# Reshaping a nanobody against the ferritin-like protein YciE

A histidine sits partway along a helix of YciE, a ferritin-like metal-binding protein from Oceanospirillaceae. Its ring can both hydrogen-bond and lie against nonpolar side chains, and it is one of the landmarks of the site where our nanobody is modelled. All the structures here are computed, as is every verdict on binding, and nothing has been measured.

The target sequence: MSYRTVGDILEFSEGLHRHASALYEQLRDDTQRERVDMMLKLLADHEQRLATALERYRDGNKAAILNEWHQFEAADVADIVMDAKELHMDISVTELVQLALKVDDYLISAYQQLAAEASSAEVRALFEDLANLEQAEKISAVRAALSVDDW

The starting nanobody: QVQLVESGGGSVQAGGSLRLSCAASGNTSGIKAMGWFRQAPGKEREGVAALNWRSGNTYYADSVKGRFTVSLDNAKNTVYLQMNSLKPEDTALYYCAASFFFFGDVIFNEKLYDYWGQGTQVTVSA

A model of the two together, with the target as the first chain:
Amino acid sequence: MSYRTVGDILEFSEGLHRHASALYEQLRDDTQRERVDMMLKLLADHEQRLATALERYRDGNKAAILNEWHQFEAADVADIVMDAKELHMDISVTELVQLALKVDDYLISAYQQLAAEASSAEVRALFEDLANLEQAEKISAVRAALSVDDW
Amino acid sequence: QVQLVESGGGSVQAGGSLRLSCAASGNTSGIKAMGWFRQAPGKEREGVAALNWRSGNTYYADSVKGRFTVSLDNAKNTVYLQMNSLKPEDTALYYCAASFFFFGDVIFNEKLYDYWGQGTQVTVSA
């Protein structure tokens, strides 16, 4: 059973998004397929925006909120951290979206649980906001995939 | 994107010392940890030493504790690995790596490292 501060949870979430963005950008260097490249760019930018938002949440909150301890199992890090091997040269737009949604779904579920277990209204609101932000990113990624495929 | 360039490798006799350098360039925003890994011929790559980018706290594999020191020069965006009392089993290709994550209990998990250098060879003669 693991405990993490709110600040630690935000840093972990930021790391997941920056890691995904970096992997998408690295595959762009290797791919020659224009639609896949376009989707990689869109996903990398969306992941970067989410990472920046998480950094701002961390910077904009009081130390008391950030230092609050919660039961948080950082799920098997190997299982949730995006693996570069899954981003192979032949990957489809559909497969890319599926990989992106895996991280989003994990974080949405984690934030919802943390909000439900929150000891204060401020921590609850923070994780509710983060769940909503991740949900919006999930919708945006699906819409982008549909646009790329329609060409 | 971050580029990592290692230097300082070479050949030395057992008991000798070497200092490896890893210069980081590009957008280092969001980097939380830097680490040194090594791969001996016929073996899997393993973690050697790592540090927390912000706090400077350091971590070492048991096989190198007391002999190796990792350090950071913030002004140069450069991480060093000072290797003293070198042994033939330290012979390996040494890689510098950077991570967006810092969890001390998994600091040597390669999957967490997003950028890697090309490696620098260290050879220690008996």

Numbering runs sequentially along each chain, with no antibody scheme. The histidine is target H19. In the starting model, the binder's CDR3 surrounds it with F100, F101 and D114, while F103, K111 and L112 reach toward the target stretch from V77 to D83. Binder K32 in CDR1 and R54 in CDR2 form salt bridges with target E14 and E11, respectively.

Each design makes its replacements in the incumbent, the best sequence so far, and is compared with it.

## 1. G30D + L112F

When G30D + L112F is introduced into the starting nanobody, predicted binding declines. Binder G30 in CDR1 only grazes target R18, while L112 in CDR3 rests against target V77 and V81. The new design cannot be placed reliably, so there are no new contacts to read, and either replacement could be responsible. Neither is kept.

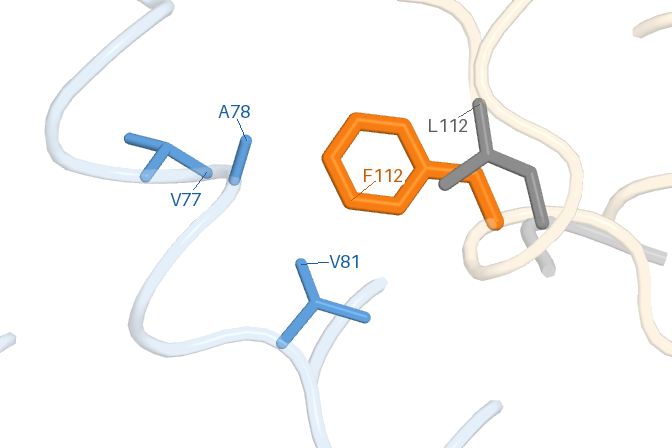
L112F near target V77, A78 and V81, with the old side chain in gray, the new one in orange and target residues in blue. In every panel, a dashed line is a polar contact in that particular model; the text counts only contacts that most of the models share.

## 2. F100Y

The binder is changed by F100Y, and predicted binding improves. The CDR3 phenylalanine lies against target R18 and H19, whereas the tyrosine lies against G15 and R18. Glycine leaves room on a helix surface for a flat ring, and a hydroxyl may suit the polar surroundings of the arginine, though no new hydrogen bond appears. This design becomes the incumbent.

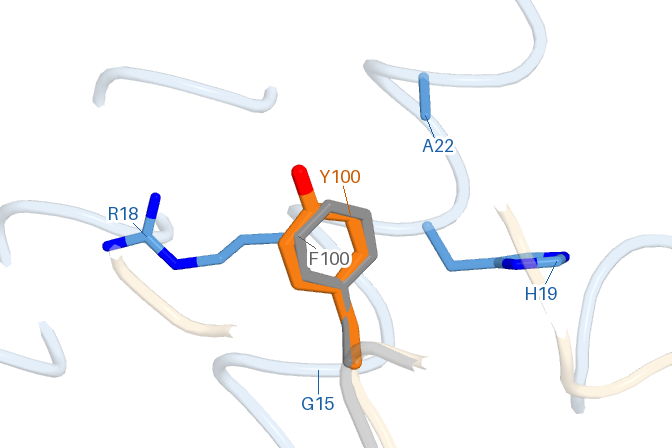
F100Y with target G15, R18, H19 and A22.

## 3. S29N

S29N has essentially no effect on predicted binding. Serine and asparagine at this CDR1 position both just brush target R18 and E55. Binder K32 loses its salt bridge to target E14 at no evident cost, a hint that this pair contributes little. The incumbent stays.

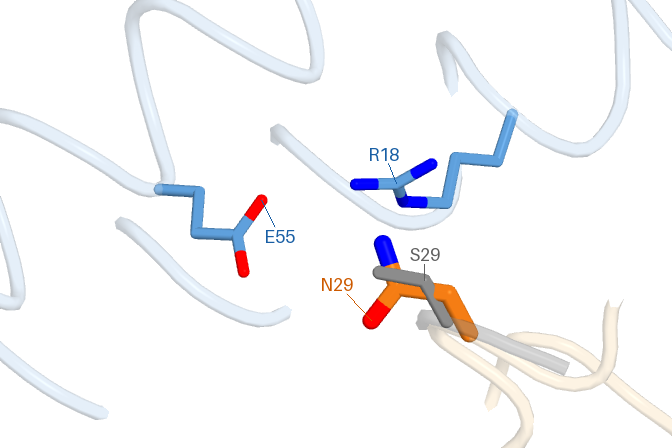
S29N beside target R18 and E55.

## 4. S29A + F103I

S29A + F103I is likely neutral for binding, by the prediction. Binder A29 keeps only a faint contact with target R18. In CDR3, I103 retains the phenylalanine's contacts with target F12 and V77 and adds A74, so this greasy patch seems to accept a branched side chain as well as a ring.

Like charges also draw together, binder K32 with target R18 and binder D105 with target E73, which may offset any gain. Neither replacement is carried forward.

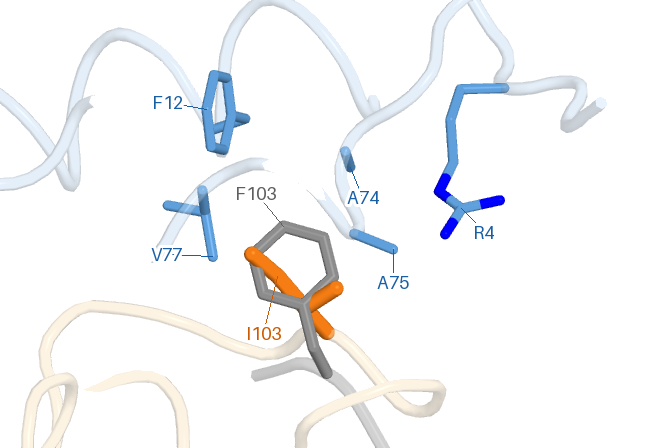
F103I among target R4, F12, A74, A75 and V77.

## 5. R54N

With R54N in the incumbent, predicted binding holds steady. The CDR2 arginine forms a salt bridge with target E11 but also sits near target R58, another positive charge. Asparagine makes no lasting contact. Losing an attraction and a repulsion together may simply cancel out, and R54 remains.

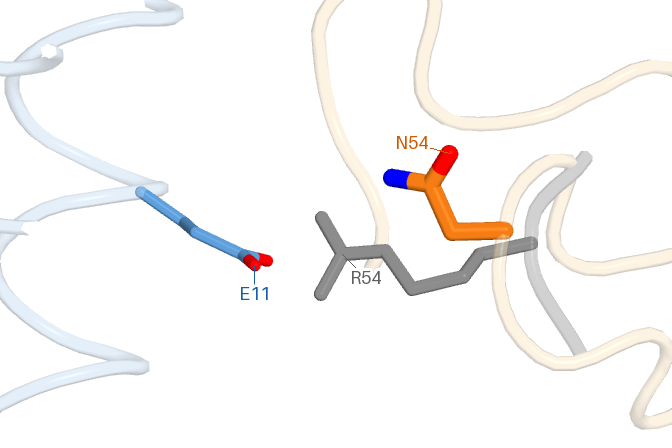
R54N and target E11.

## 6. K32N + Y115R

The binder takes K32N + Y115R, and a large loss of binding is predicted. Binder K32 lies along target E11 and pairs with E14, while Y115 in CDR3 skims target A22 and Q26. The new complex is too uncertain to interpret. Design 3 tolerates losing the E14 pair, so that bridge alone seems an unlikely explanation, but the two replacements cannot be separated. Both are dropped.

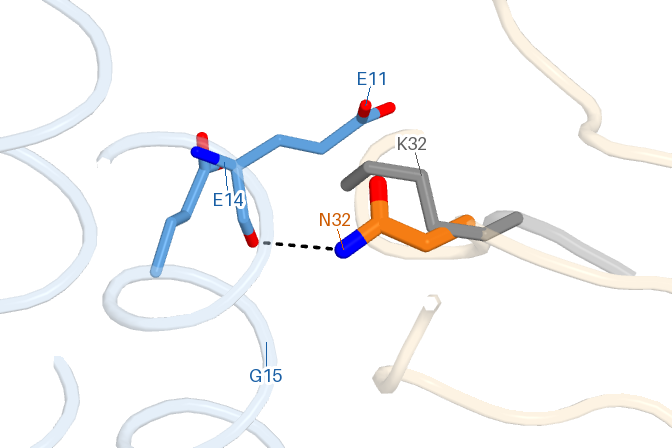
K32N with target E11, E14 and G15.

## 7. Y100F + K111S

Y100F + K111S sharply weakens predicted binding. The restored F100 covers target G15, R18 and H19, but undoes the gain of design 2. Binder K111 in CDR3 hydrogen-bonds to the backbone of target A78 and V81 and lies against A78, V81 and D83. Serine manages only a slight touch on V81.

Binder D114 also loses its backbone hydrogen bond to target Q26, and a new salt bridge from binder D105 to target R4 does not rescue the design. Both replacements may contribute, and the incumbent stands.

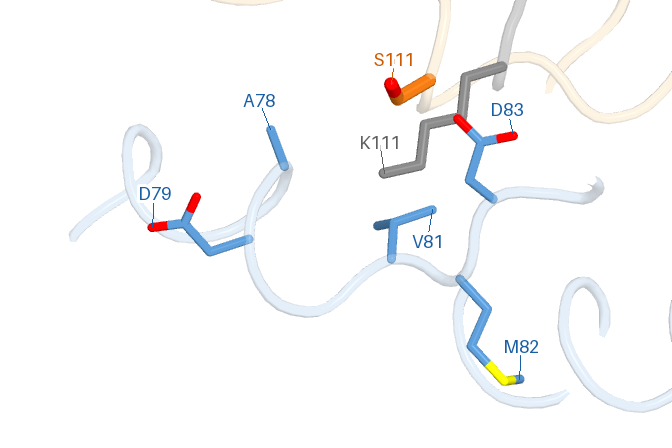
K111S facing target A78, D79, V81, M82 and D83.

## 8. G30K + K111T

G30K + K111T is expected to be detrimental to binding. Where binder G30 hardly meets the target, lysine reaches a salt bridge with E55 but presses against the positively charged R18. Binder T111 still touches target V81 and D83, yet lacks the lysine's hydrogen bonds to the backbone. Either change could account for the decline, and neither is retained.

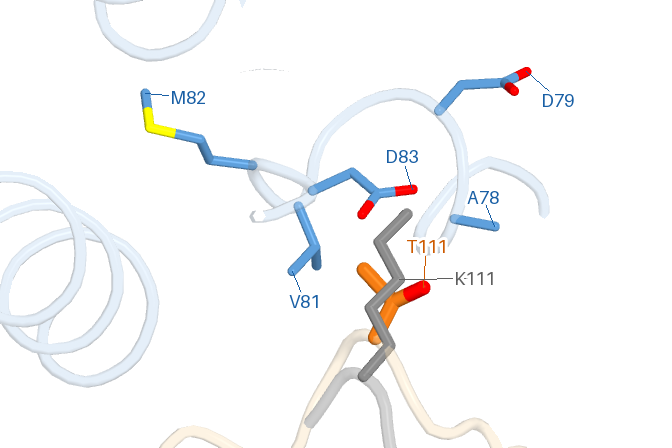
K111T facing target A78, D79, V81, M82 and D83.

## 9. Y100G + Y115D

When Y100G + Y115D enters the incumbent, predicted binding falls steeply. Glycine removes the ring that covers target G15 and R18, and aspartate puts a charge where binder Y115 lightly meets target A22 and Q26. No dependable binding mode emerges. Losing two aromatic side chains is a plausible cause, with the share of each unknown. The incumbent is unchanged.

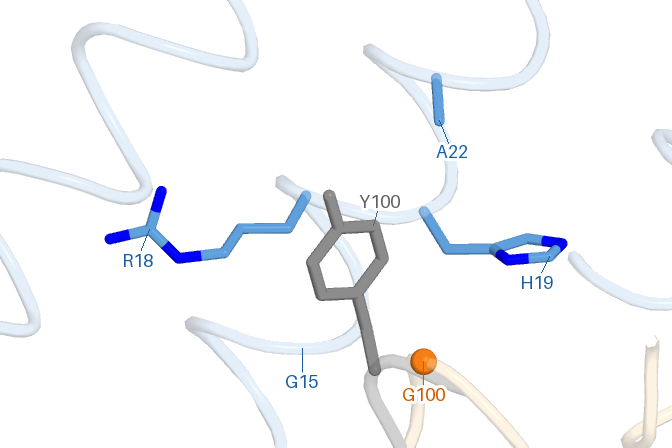
Y100G with target G15, R18, H19 and A22.

## 10. S29W

The binder is changed by S29W, and the predicted result is weaker binding. Unlike the barely engaged serine, tryptophan lies against target E55 and hydrogen-bonds to it. Elsewhere, binder R54 loses its salt bridge with target E11, and binder D105 gains one with target R4.

These contacts do not clearly explain the loss. Since asparagine and alanine are tolerated here, the bulky ring may be nudging the binder out of its preferred fit. S29 stays.

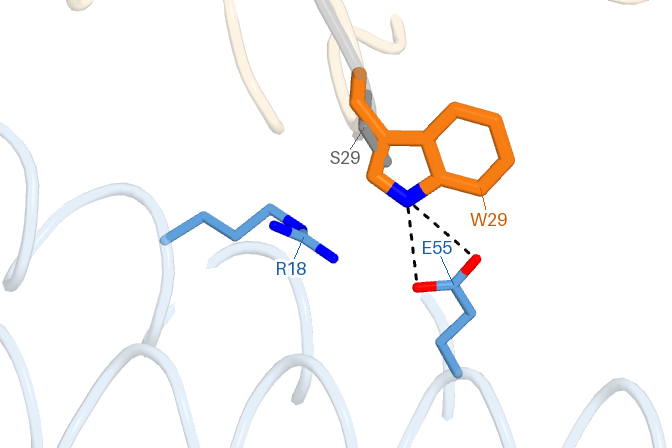
S29W beside target R18 and E55.

## 11. D114Q + Y115S

D114Q + Y115S greatly weakens predicted binding. Binder D114 touches and hydrogen-bonds to target H19, and its backbone bonds to Q26. Glutamine is longer and uncharged but still polar, while serine removes the neighboring ring. The model finds no convincing placement, so we cannot tell which change matters. Both are discarded.

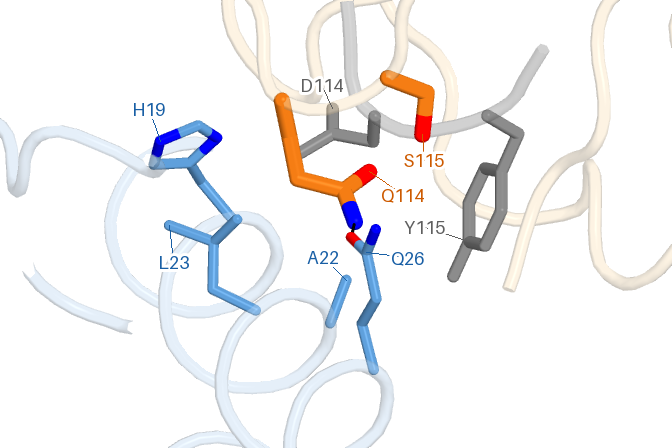
D114Q + Y115S near target H19, A22, L23 and Q26.

## 12. Y100A

Y100A is predicted to be highly detrimental to binding, and the binder no longer docks convincingly. This time the replacement stands alone. A methyl group cannot span target G15 and R18 as tyrosine or phenylalanine does, which suggests that the ring helps seat CDR3 on the helix. Y100 is kept.

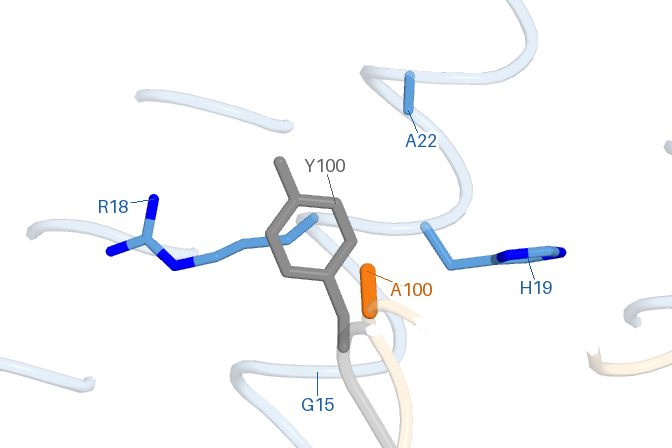
Y100A with target G15, R18, H19 and A22.

## 13. K111N

When K111N is introduced, predicted binding drops sharply. Asparagine only grazes target H19 and V81, giving up the lysine's hydrogen bonds to the backbone of A78 and V81 and its contact with D83.

Serine, threonine and asparagine all miss those bonds. The likely lesson is that polarity alone is insufficient: lysine has the reach to bring a positive charge to backbone carbonyls where the target's helix gives way to a loop. K111 remains.

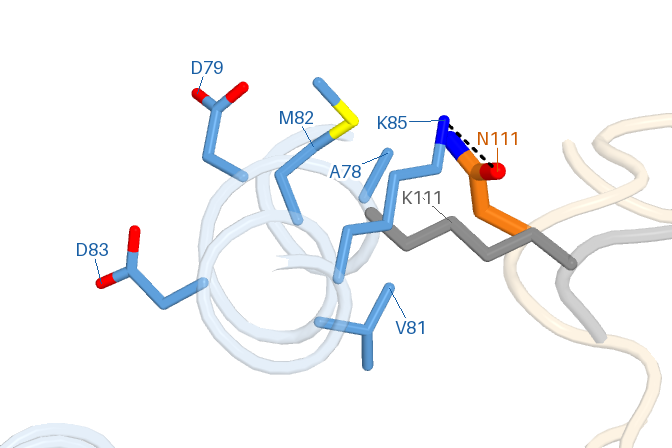
K111N facing target A78, D79, V81, M82, D83 and K85.

## 14. Y100W + L112V

The binder receives Y100W + L112V, and predicted binding is severely impaired. No trustworthy complex results. Tryptophan may be too broad for the space over target G15 and R18, or valine too short to fill the leucine's place against target V77 and V81. The pair leaves that question open, and neither is adopted.

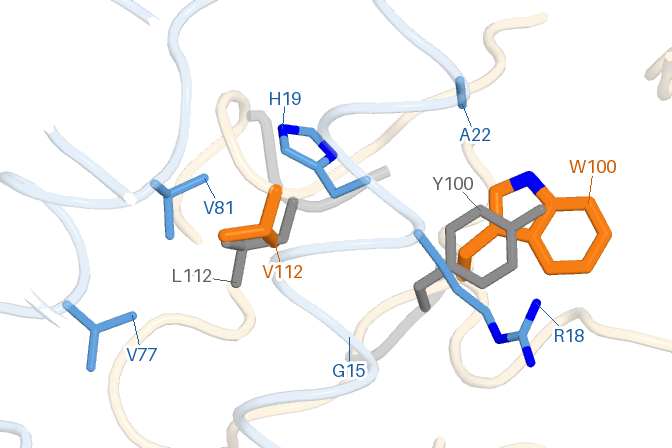
Y100W + L112V with target G15, R18, H19, A22, V77 and V81.

## 15. G30I

G30I weakens predicted binding by a wide margin and leaves the binder's position uncertain. Binder G30 scarcely touches target E14 and R18, so lost contacts explain little. Designs with aspartate or lysine here also decline, though each carries a second replacement. CDR1 may need glycine's backbone freedom, or simply have no room for a side chain. G30 stays.

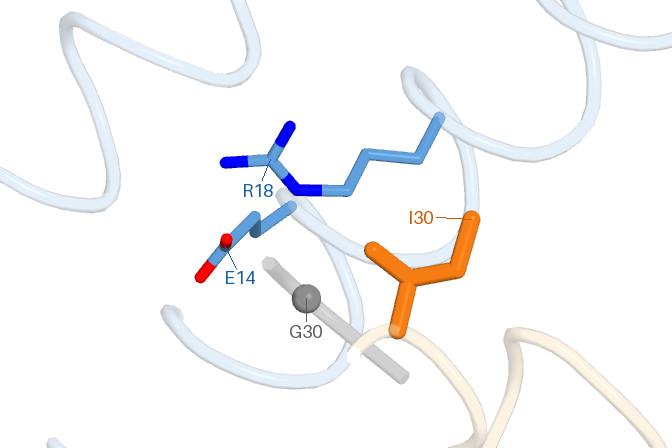
G30I near target E14 and R18.

## 16. F103I + N109R

F103I + N109R is likely beneficial for binding, according to the model. Binder I103 again fits against target F12, A74 and V77. Nearby in CDR3, N109 only brushes target A78, whereas arginine forms a salt bridge with D79. Neighboring contacts adjust: binder F101 trades target F12 for V77, L112 picks up A78, and K111 lies less closely against V81.

F103I brings no gain alongside S29A in design 4, which points toward the new salt bridge, but N109R is never tested alone. Both replacements enter the new incumbent.

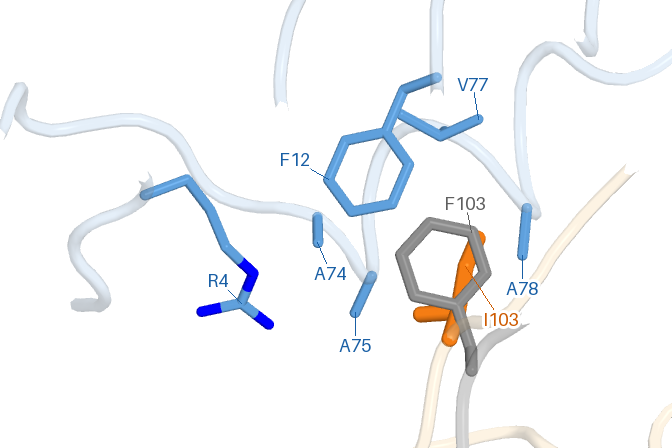
F103I among target R4, F12, A74, A75, V77 and A78.

## 17. V106F

With V106F in the incumbent, predicted binding declines steeply. The CDR3 valine barely reaches target A78, while phenylalanine lies against both A78 and M82. However, the binder shifts on the target: its I103 leaves A74 and V77, and its F101 loses V77 and meets K85. The larger ring seems to win its own contacts by prying its neighbors off the hydrophobic patch. V106 is retained.

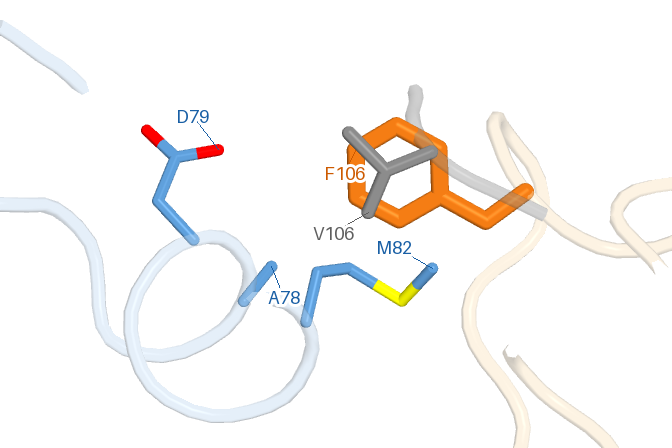
V106F beside target A78, D79 and M82.

## 18. D114V

The binder is changed by D114V, and a large enhancement of binding is predicted. Valine gives up the aspartate's hydrogen bond to target H19, but nestles against H19, A22 and L23 and keeps the backbone bond to Q26. Binder Y100 now covers H19 too, and K111 gains a hydrogen bond to the backbone of target D79.

This spot is apparently more nonpolar than the old hydrogen bond suggests. A carboxylate is costly to strip of water, while a compact hydrocarbon suits alanine, leucine and the face of a histidine. The polar glutamine of design 11 would not offer that fit either. D114V is kept.

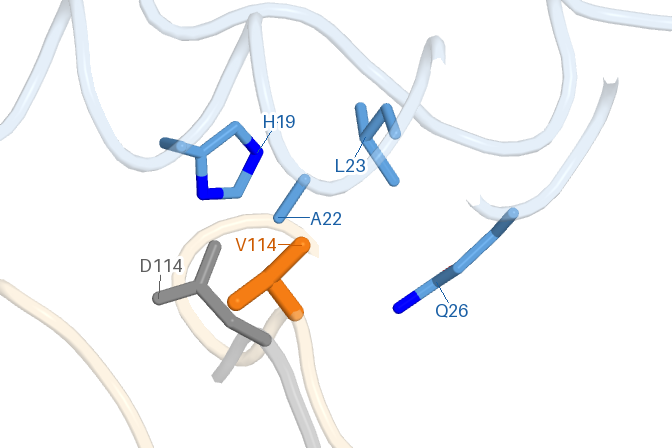
D114V with target H19, A22, L23 and Q26.

## The resulting nanobody

The best design overall is design 18, which carries F100Y + F103I + N109R + D114V, all in CDR3. Its modelled interface is confident, and it is predicted to bind far better than the start.

Its sequence: QVQLVESGGGSVQAGGSLRLSCAASGNTSGIKAMGWFRQAPGKEREGVAALNWRSGNTYYADSVKGRFTVSLDNAKNTVYLQMNSLKPEDTALYYCAASYFFIGDVIFREKLYVYWGQGTQVTVSA

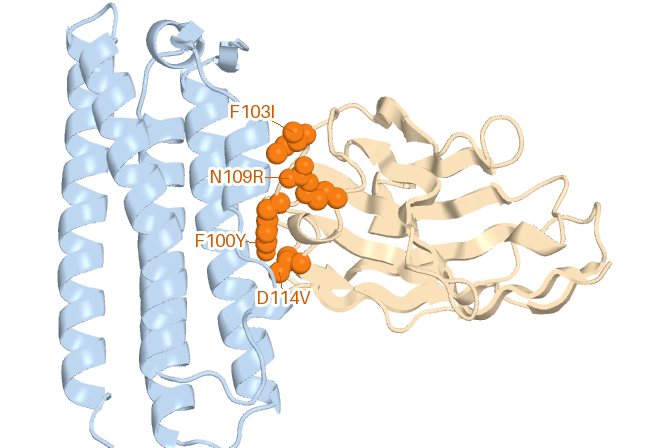
The whole final complex, with the target in pale blue, the binder in pale orange and side chains that differ from the start as orange spheres.

## What YciE asks of a binder

The predictions favor an interface carried by CDR3. Along the helix bearing target H19, they favor an aromatic ring at binder position 100, with tyrosine the best tried, and a compact hydrophobic residue at 114 against target H19, A22 and L23. Binder Y115 sits alongside on target A22, and every design replacing it fares badly, though always with another change present.

Binder F101, never varied, bridges that helix and target V77 and V81. Isoleucine at 103 and leucine at 112 complete the nonpolar cover over target F12, A74, V77, A78 and V81. At the edge of this patch, the models favor long, positive side chains: binder K111 for the backbone of target A78, D79 and V81, and probably R109 for the D79 carboxylate.

They disfavor stripping the ring from binder position 100, shortening K111, replacing G30, or adding a large aromatic at 29 or 106. Modest changes at 29 and 54 make little predicted difference. On this surface, new contacts appear to pay only when CDR3 keeps its seat.